User: A phenylalanine lies exposed on this target's strands, with glutamates and arginines nearby. How does a nanobody fit such a site? The protein is [ribosomal protein bS18]-alanine N-acetyltransferase from Eubacteriales.

Target: MILIEKDNNTDLCRDIGVIEKECFSVPWTSRSIESQVLTDGSVAALIRDDRSDNRPVGYICGQSVSDECELYRIAVLPAYRKQGAADLLMTYFLDKCRESGIKNVFLEVRCDNEPAKRLYEKHGFCEVGRRRNYYTEPICDALIYKAEL

Starting nanobody: EVQLVESGGGLVQAGGSLRLFCAASGFTFGIYIIAWLRQAPGKRREWVADIYDEGITNYADSVKDRFTISRDNAKNTVSLQMNSLKPEDTAIYFCARRLIDADVDNPDDEEKYDYWGQGTQVTVSS

In silico complex, binder last:
């Protein structure tokens, strides 16, 4: 699997769009994807399977302001889960944040998403806040996680 | 660097109005509440109003229907419109931020706010 950095590349946005449609019931629009990966302060990466025509299999993106960053999405195609792709994406993202002088990274996660919570805790995130009943299908709190870099 | 800078304070007659501004910078806004708190002479800081990233607002009973908090995301500012001012509104007004946390049930708890502005004086004369 090969990791590709953000480079203001329209192929990156297209490949994120493919992953979005396969991973989410309400995928981001093309315009939303562009705003997340093509603006100043964005941090984004894509991971591909070099054994399958470099098929895009996952991505990570977030936005930084000053010394804080928010991770907005991490996604891996279902067929490629549990193969270390999410760990590679997360490691890359946090390393890029460290290189950029980011001190704190935040994210929001469903309280019932145990696999995601385990991934984040493995990479140094801890719960620091919550939004009561923020998600609605099903109703669930949003947890706010923080990693200090 | 996180910065919160208040402005708009001053001297006003009872029944008058003032608009306070808080210029916010240096952080990602989607996980923070921006609040106004005030401190009258000899008193503890008390919560006045706050605003969530999605625009939900809350007010202390003492200012409800007189004060309006609003947010301009394009300018990264939060404002507090204060109408029908009373002498008991005299205080230093602080802009502060805290993480969104539904388990925090006392907005007066100063330890939950990690950044504060310098404050702006509001004086309401009889």
């Amino acid at each position: 699997m090969i990791l590709i950095e953000k480079d203001n590349n329209t192929d990156l946005c297209r490949d994120i769009g493919v992953i979005e449609k396969e991973c989410f019931s309400v995928p981001w629009t093309s315009r939303s994807i562009e705003s997340q990966v093509l603006t100043d302060g964005s941090v984004a990466a894509l991971i591909r399977d070099d054994r399958s025509d470099n098929r895009p299999v996952g991505y990570i993106c977030g936005q930084s302001v000053s010394d804080e960053c928010e991770l907005y999405r991490i996604a891996v195609l279902p067929a490629y889960r549990k193969q270390g792709a999410a760990d590679l994406l997360m490691t890359y993202f946090l390393d890029k944040c460290r290189e950029s002088g980011i001190k704190n990274v935040f994210l929001e996660v469903r309280c019932d998403n145990e696999p995601a919570k385990r991934l984040y805790e493995k990479h140094g995130f801890c719960e620091v806040g919550r939004r009561r009943n923020y998600y609605t299908e099903p109703i669930c709190d949003a947890l706010i996680y923080k990693a200090e870099l | 660097e996180v910065q919160l800078v208040e402005s708009g304070g001053g001297l006003v007659q009872a029944g008058g109005s003032l608009r306070l501004f808080c210029a916010a910078s240096g952080f990602t806004f989607g996980i923070y509440i921006i609040a106004w708190l005030r401190q009258a002479p000899g008193k503890r800081r008390e919560w006045v109003a706050d605003i969530y990233d999605e625009g939900i607002t809350n007010y202390a009973d003492s200012v409800k229907d007189r004060f309006t908090i609003s947010r301009d995301n394009a300018k990264n500012t939060v404002s507090l419109q204060m109408n029908s001012l009373k002498p008991e509104d005299t205080a230093i007004y602080f802009c502060a931020r805290r993480l969104i946390d539904a388990d925090v049930d006392n907005p007066d708890d100063e330890e939950k706010y990690d950044y504060w502005g310098q404050g702006t004086q509001v004086t309401v004369s009889s």

Advisor: That residue is the target's Phe106, and the binder covers it with Ile31 of CDR1 and Leu99 of CDR3. CDR3 also pairs with the backbone of the target's Arg130, while salt bridges reach its Glu68, Arg131 and Arg132. Numbering is sequential along each chain, with no antibody scheme. Structures and outcomes alike are computed rather than measured, with each edit judged by how a structure predictor rates the interface.

User: What does threonine 28 to lysine do in the binder?

Advisor: Thr28, in CDR1, rests against the target's Val65. With lysine, predicted binding is greatly reduced. The variant has no reliable placement, possibly because a long, charged side chain suits that nonpolar neighbor poorly.

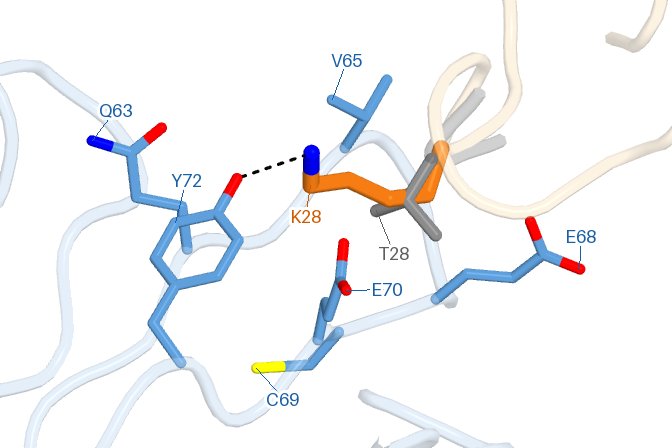
Threonine 28 to lysine near the target's Val65 and Glu68, with the old side chain gray, the new one orange and target residues blue. Dashes in these pictures mark polar contacts in a single prediction; only those that persist from model to model count as bonds in the text.

User: And isoleucine 31 to leucine?

Advisor: Ile31 nestles among the target's Phe106, Glu108 and Ile144. The variant underperforms the start in silico, and its position on the target is uncertain. The two side chains are equal in size and similarly nonpolar, so the difference probably lies in where they branch.

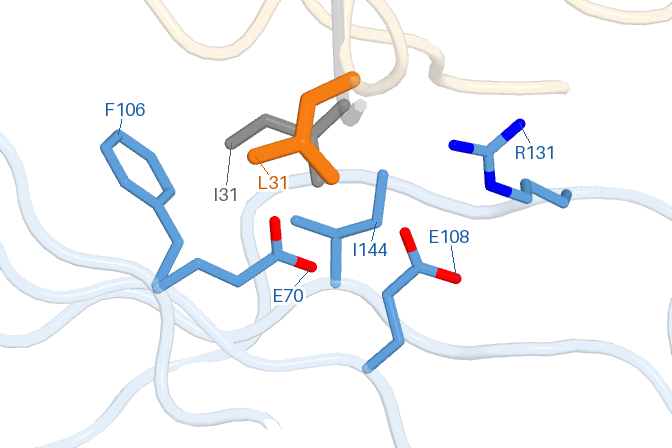
Isoleucine 31 to leucine, with the target's Phe106, Glu108 and Ile144.

User: What about tyrosine 32 to asparagine?

Advisor: Tyr32, in CDR1, lies against the target's Glu68 and hydrogen-bonds to it. The edit is computed to be strongly unfavorable, and no dependable complex emerges. Asparagine can form hydrogen bonds too, but it likely lacks the reach and packing surface of a ring.

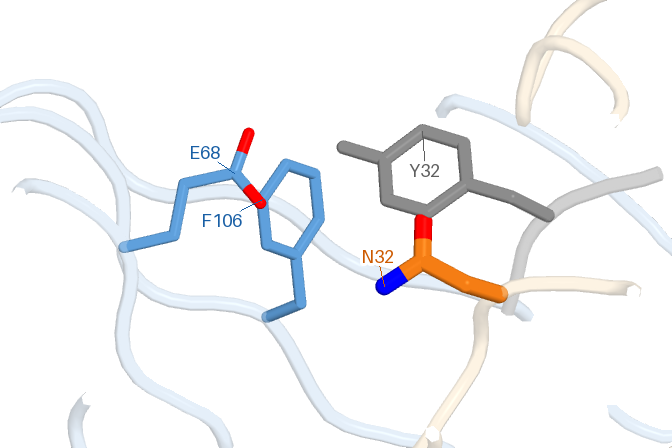
Tyrosine 32 to asparagine, beside the target's Glu68 and Phe106.

User: How does aspartate 53 to glutamate fare?

Advisor: Asp53, in CDR2, forms a salt bridge with the target's Arg131. Predicted binding is essentially unchanged, so the edit is not kept. Glu53 makes no consistent contact, which suggests this bridge is dispensable, perhaps because the binder's Glu54 can pair with the same arginine.

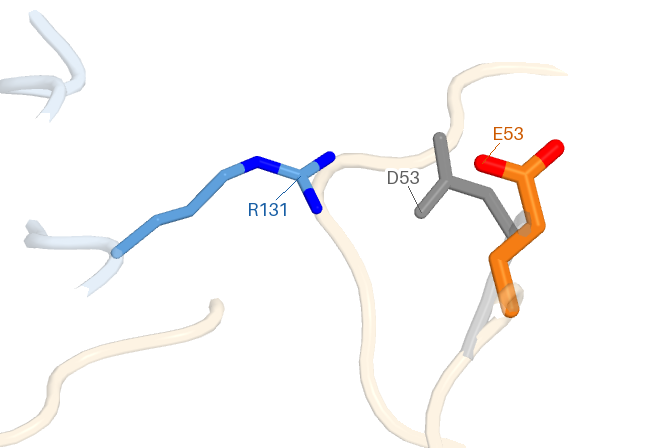
Aspartate 53 to glutamate, with the target's Arg131.

User: What happens with isoleucine 31 to phenylalanine?

Advisor: This again replaces the residue touching the target's Phe106, Glu108 and Ile144. The variant is about level with the start by the score, and Ile31 stays. The ring keeps those partners and also reaches the target's Glu70. Since phenylalanine is tolerated where leucine is unfavorable, shape seems to matter more here than volume.

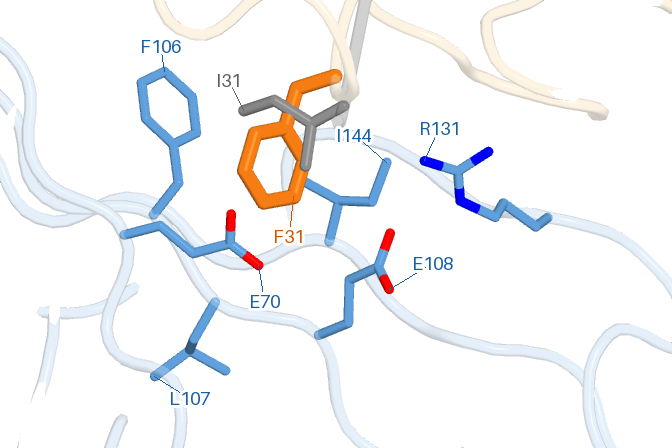
Isoleucine 31 to phenylalanine, among the target's Glu70, Phe106, Glu108 and Ile144.

User: And isoleucine 100 to phenylalanine?

Advisor: Ile100, in CDR3, shares a backbone hydrogen bond with the target's Arg130 and leans on its Arg131 and Ile144. The variant is far inferior by the score and cannot be placed with confidence. A bulky ring may keep the two backbones from approaching closely enough to pair.

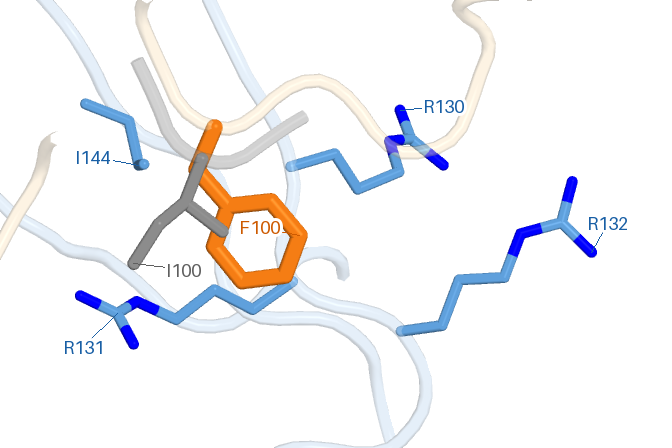
Isoleucine 100 to phenylalanine, near the target's Arg130, Arg131 and Ile144.

User: What does aspartate 103 to lysine do?

Advisor: Asp103, in CDR3, makes a salt bridge with the target's Arg132. Predicted binding is sharply reduced. No trustworthy pose results, but reversing the charge plausibly turns attraction into repulsion along this arginine-rich stretch.

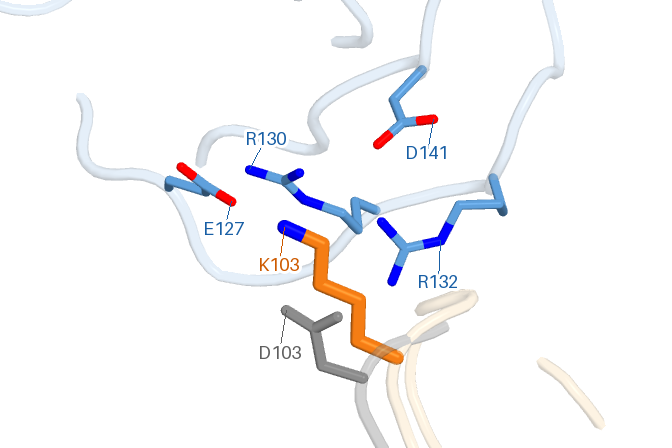
Aspartate 103 to lysine, overlaid on the earlier pose near the target's Arg130 and Arg132.

User: How about aspartate 101 to leucine?

Advisor: Asp101, also in CDR3, sits against the target's Gly129. This variant underperforms heavily in silico, leaving its contacts uncertain. Both neighbors of Asp101 hydrogen-bond to the target's backbone, so the aspartate may help hold the loop in shape for that pairing.

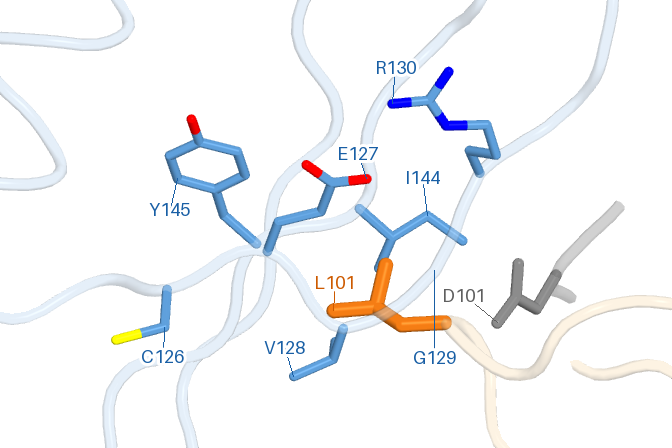
Aspartate 101 to leucine, overlaid on the earlier pose by the target's Val128, Gly129 and Arg130.

User: And phenylalanine 27 to asparagine?

Advisor: Phe27, in CDR1, only grazes the target's Val65 and Glu68. The edit is computed to be highly unfavorable, with no settled binding geometry. Such light contacts do not explain the loss, though the ring may support the fold of CDR1 from within.

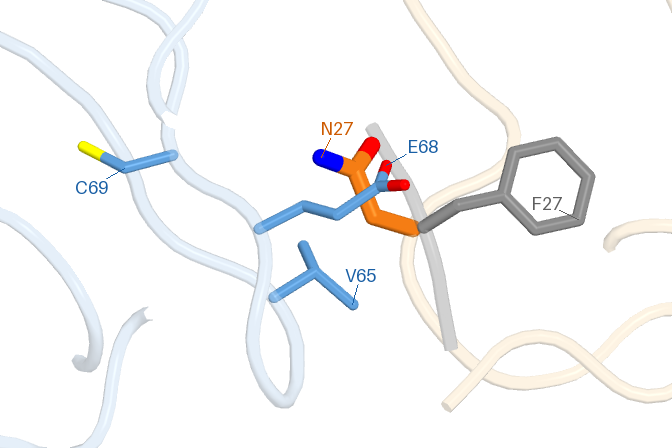
Phenylalanine 27 to asparagine, overlaid on the earlier pose near the target's Val65 and Glu68.

User: What about aspartate 101 to lysine?

Advisor: This replaces the aspartate beside the target's Gly129 with a positive residue. Predicted binding is again greatly reduced, and the placement is unreliable. Nearby target arginines could repel lysine, but neutral leucine also fares badly, so losing the short acidic side chain is the likelier common cause.

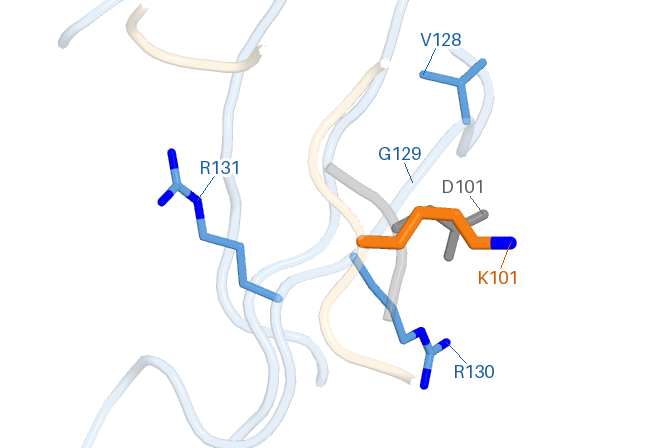
Aspartate 101 to lysine, overlaid on the earlier pose by the target's Gly129, Arg130 and Arg131.

User: How does glycine 26 to tyrosine fare?

Advisor: Gly26, in CDR1, makes only glancing contact with the target's Val65 and Ser66. Predicted binding is improved, and this variant becomes the current lead. Tyr26 packs against Val65, probably covering nonpolar surface that glycine, with no side chain, leaves open.

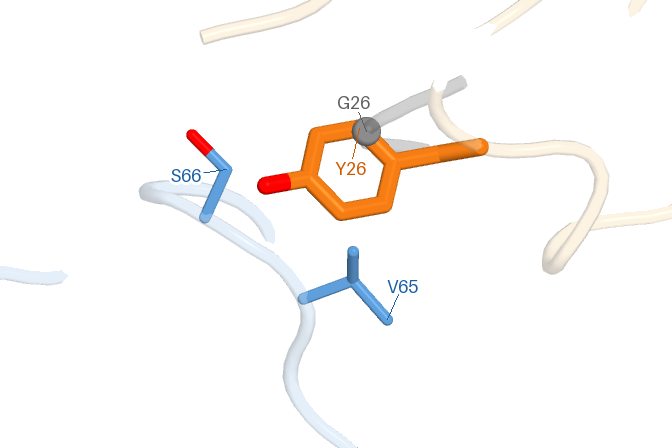
Glycine 26 to tyrosine near the target's Val65 and Ser66, with the earlier binder overlaid on the variant's pose.

User: What happens with tyrosine 32 to phenylalanine?

Advisor: The edit removes the hydroxyl from Tyr32, which touches and hydrogen-bonds to the target's Glu68. The variant is far superior by the score and becomes the current lead, carrying Tyr26 along. Phe32 now meets the target's Phe106, while the binder's Ile100 loses contact with the target's Ile144. A purely nonpolar ring beside Phe106 appears to be worth more than the hydrogen bond, perhaps because polar groups pay a price for shedding water.

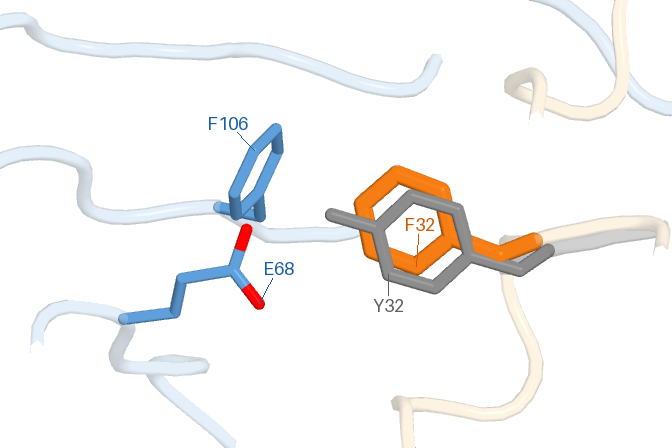
Tyrosine 32 to phenylalanine, with the target's Glu68 and Phe106.

User: And isoleucine 100 to leucine?

Advisor: In the current lead, Ile100 pairs with the backbone of the target's Arg130 and touches its Arg131. Predicted binding is steeply reduced. Leu100 still reaches Arg131, but the backbone hydrogen bond disappears, and the binder's Leu99 comes away from the target's Phe106. Isoleucine branches next to the backbone, which favors an extended strand. Neither leucine nor phenylalanine does, and that may explain both results.

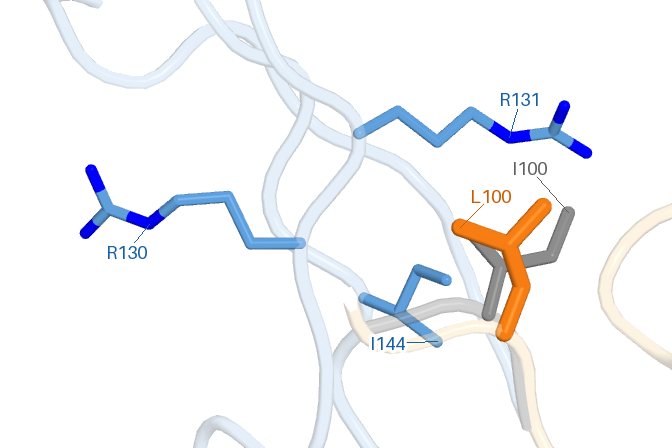
Isoleucine 100 to leucine, beside the target's Arg130, Arg131 and Ile144.

User: What does phenylalanine 32 to tryptophan do?

Advisor: Phe32 rests on the target's Phe106. The tryptophan variant is inferior to the current lead by the score. Trp32 keeps that contact, but the binder's Phe29 loses one that it makes with the target's Val65 in the current lead. The larger ring may nudge CDR1 out of position.

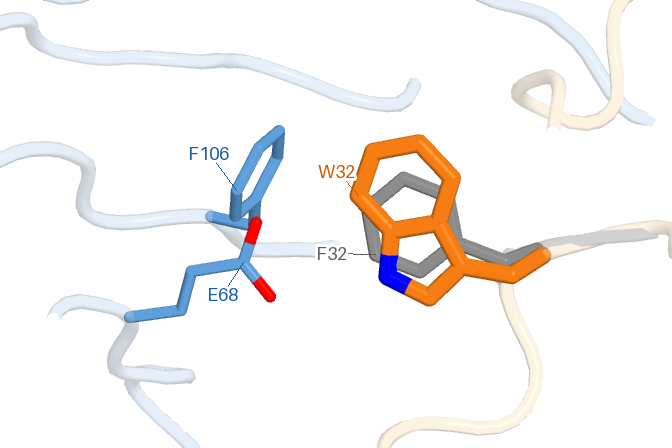
Phenylalanine 32 to tryptophan, near the target's Glu68 and Phe106.

User: How about threonine 28 to leucine?

Advisor: Thr28 touches the target's Val65 in the starting design but has no persistent contact in the current lead. The variant outperforms that design in silico and takes its place. Leu28 has no regular target partner either, so contacts do not explain the gain. An effect on loop shape is possible, and the lysine result is hard to compare because it comes from a different background.

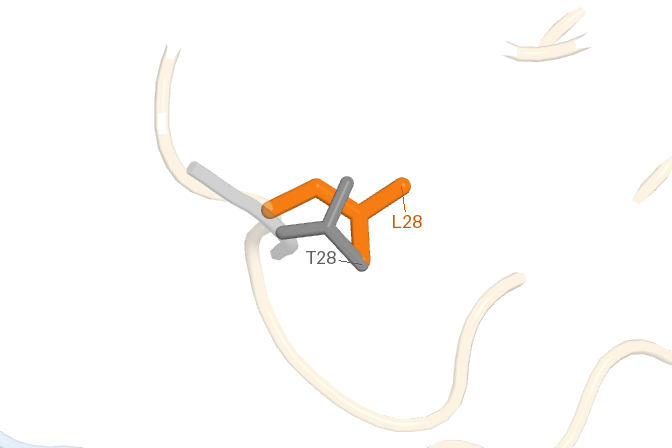
Threonine 28 to leucine, with no target residue close enough to be drawn.

User: And phenylalanine 32 to leucine?

Advisor: This takes away the ring lying against the target's Phe106. The edit is computed to be very unfavorable relative to the current lead. Leu32 finds no stable partner, the binder's Phe29 leaves the target's Gln63 and Val65, and Ile100 loses its backbone bond to the target's Arg130. The binder's Asp53 and Ile100 regain contact with the target's Arg131 and Ile144, respectively, but evidently do not compensate. An aromatic ring here seems to help seat both CDR1 and CDR3.

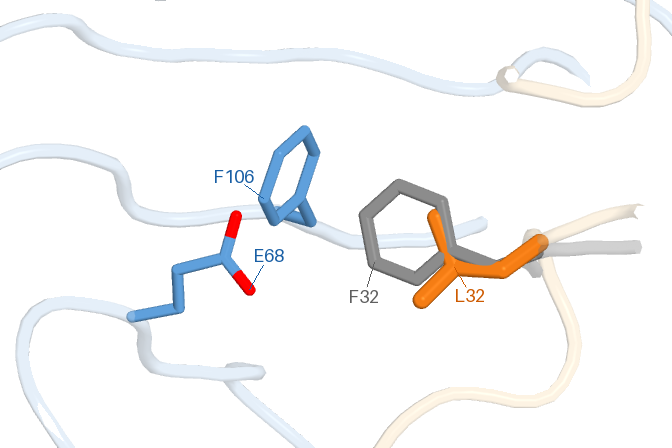
Phenylalanine 32 to leucine, with the target's Glu68 and Phe106.

User: Which design ranks highest overall?

Advisor: It is the one combining glycine 26 to tyrosine, tyrosine 32 to phenylalanine and threonine 28 to leucine. Its predicted binding is greatly improved over the start, and its interface is modelled with confidence.

Final nanobody: EVQLVESGGGLVQAGGSLRLFCAASYFLFGIFIIAWLRQAPGKRREWVADIYDEGITNYADSVKDRFTISRDNAKNTVSLQMNSLKPEDTAIYFCARRLIDADVDNPDDEEKYDYWGQGTQVTVSS

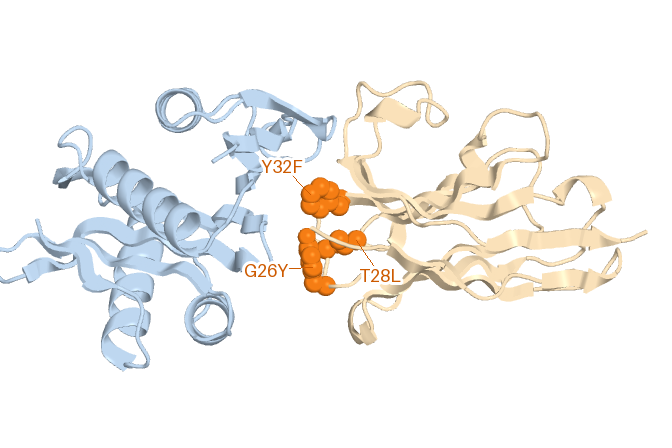
The whole final complex, with the target pale blue, the binder pale orange and the side chains that differ from the start as orange spheres.

User: So what does this target want from a binder?

Advisor: The predictions favor nonpolar cover over two parts of the target's strands. Around its Phe106, the binder supplies Ile31, Phe32 and Leu99. Position 32 does best with phenylalanine, ahead of tyrosine, tryptophan and the nonaromatic options, while position 31 accepts isoleucine or phenylalanine. Around the target's Val65 sit the binder's aromatic Tyr26, Phe27 and Phe29, with Tyr26 also hydrogen-bonding to the target's Glu68 in the final model. Leucine is favored at binder position 28 without a steady contact of its own.

In CDR3, the predictions favor keeping Ile100 and Asp101, in the stretch where the binder's Ile100 and Ala102 pair with the backbone of the target's Arg130. Complementary charges complete the site: the binder's Asp103, Glu54 and Arg97 meet the target's Arg132, Arg131 and Glu68, respectively, though only the first pair is probed by an edit.

The binder edits to avoid, by these predictions, are lysine at 28, 101 or 103, loss of the ring at 27 or 32, phenylalanine at 100, and leucine at 31, 100 or 101, even where the swap looks conservative.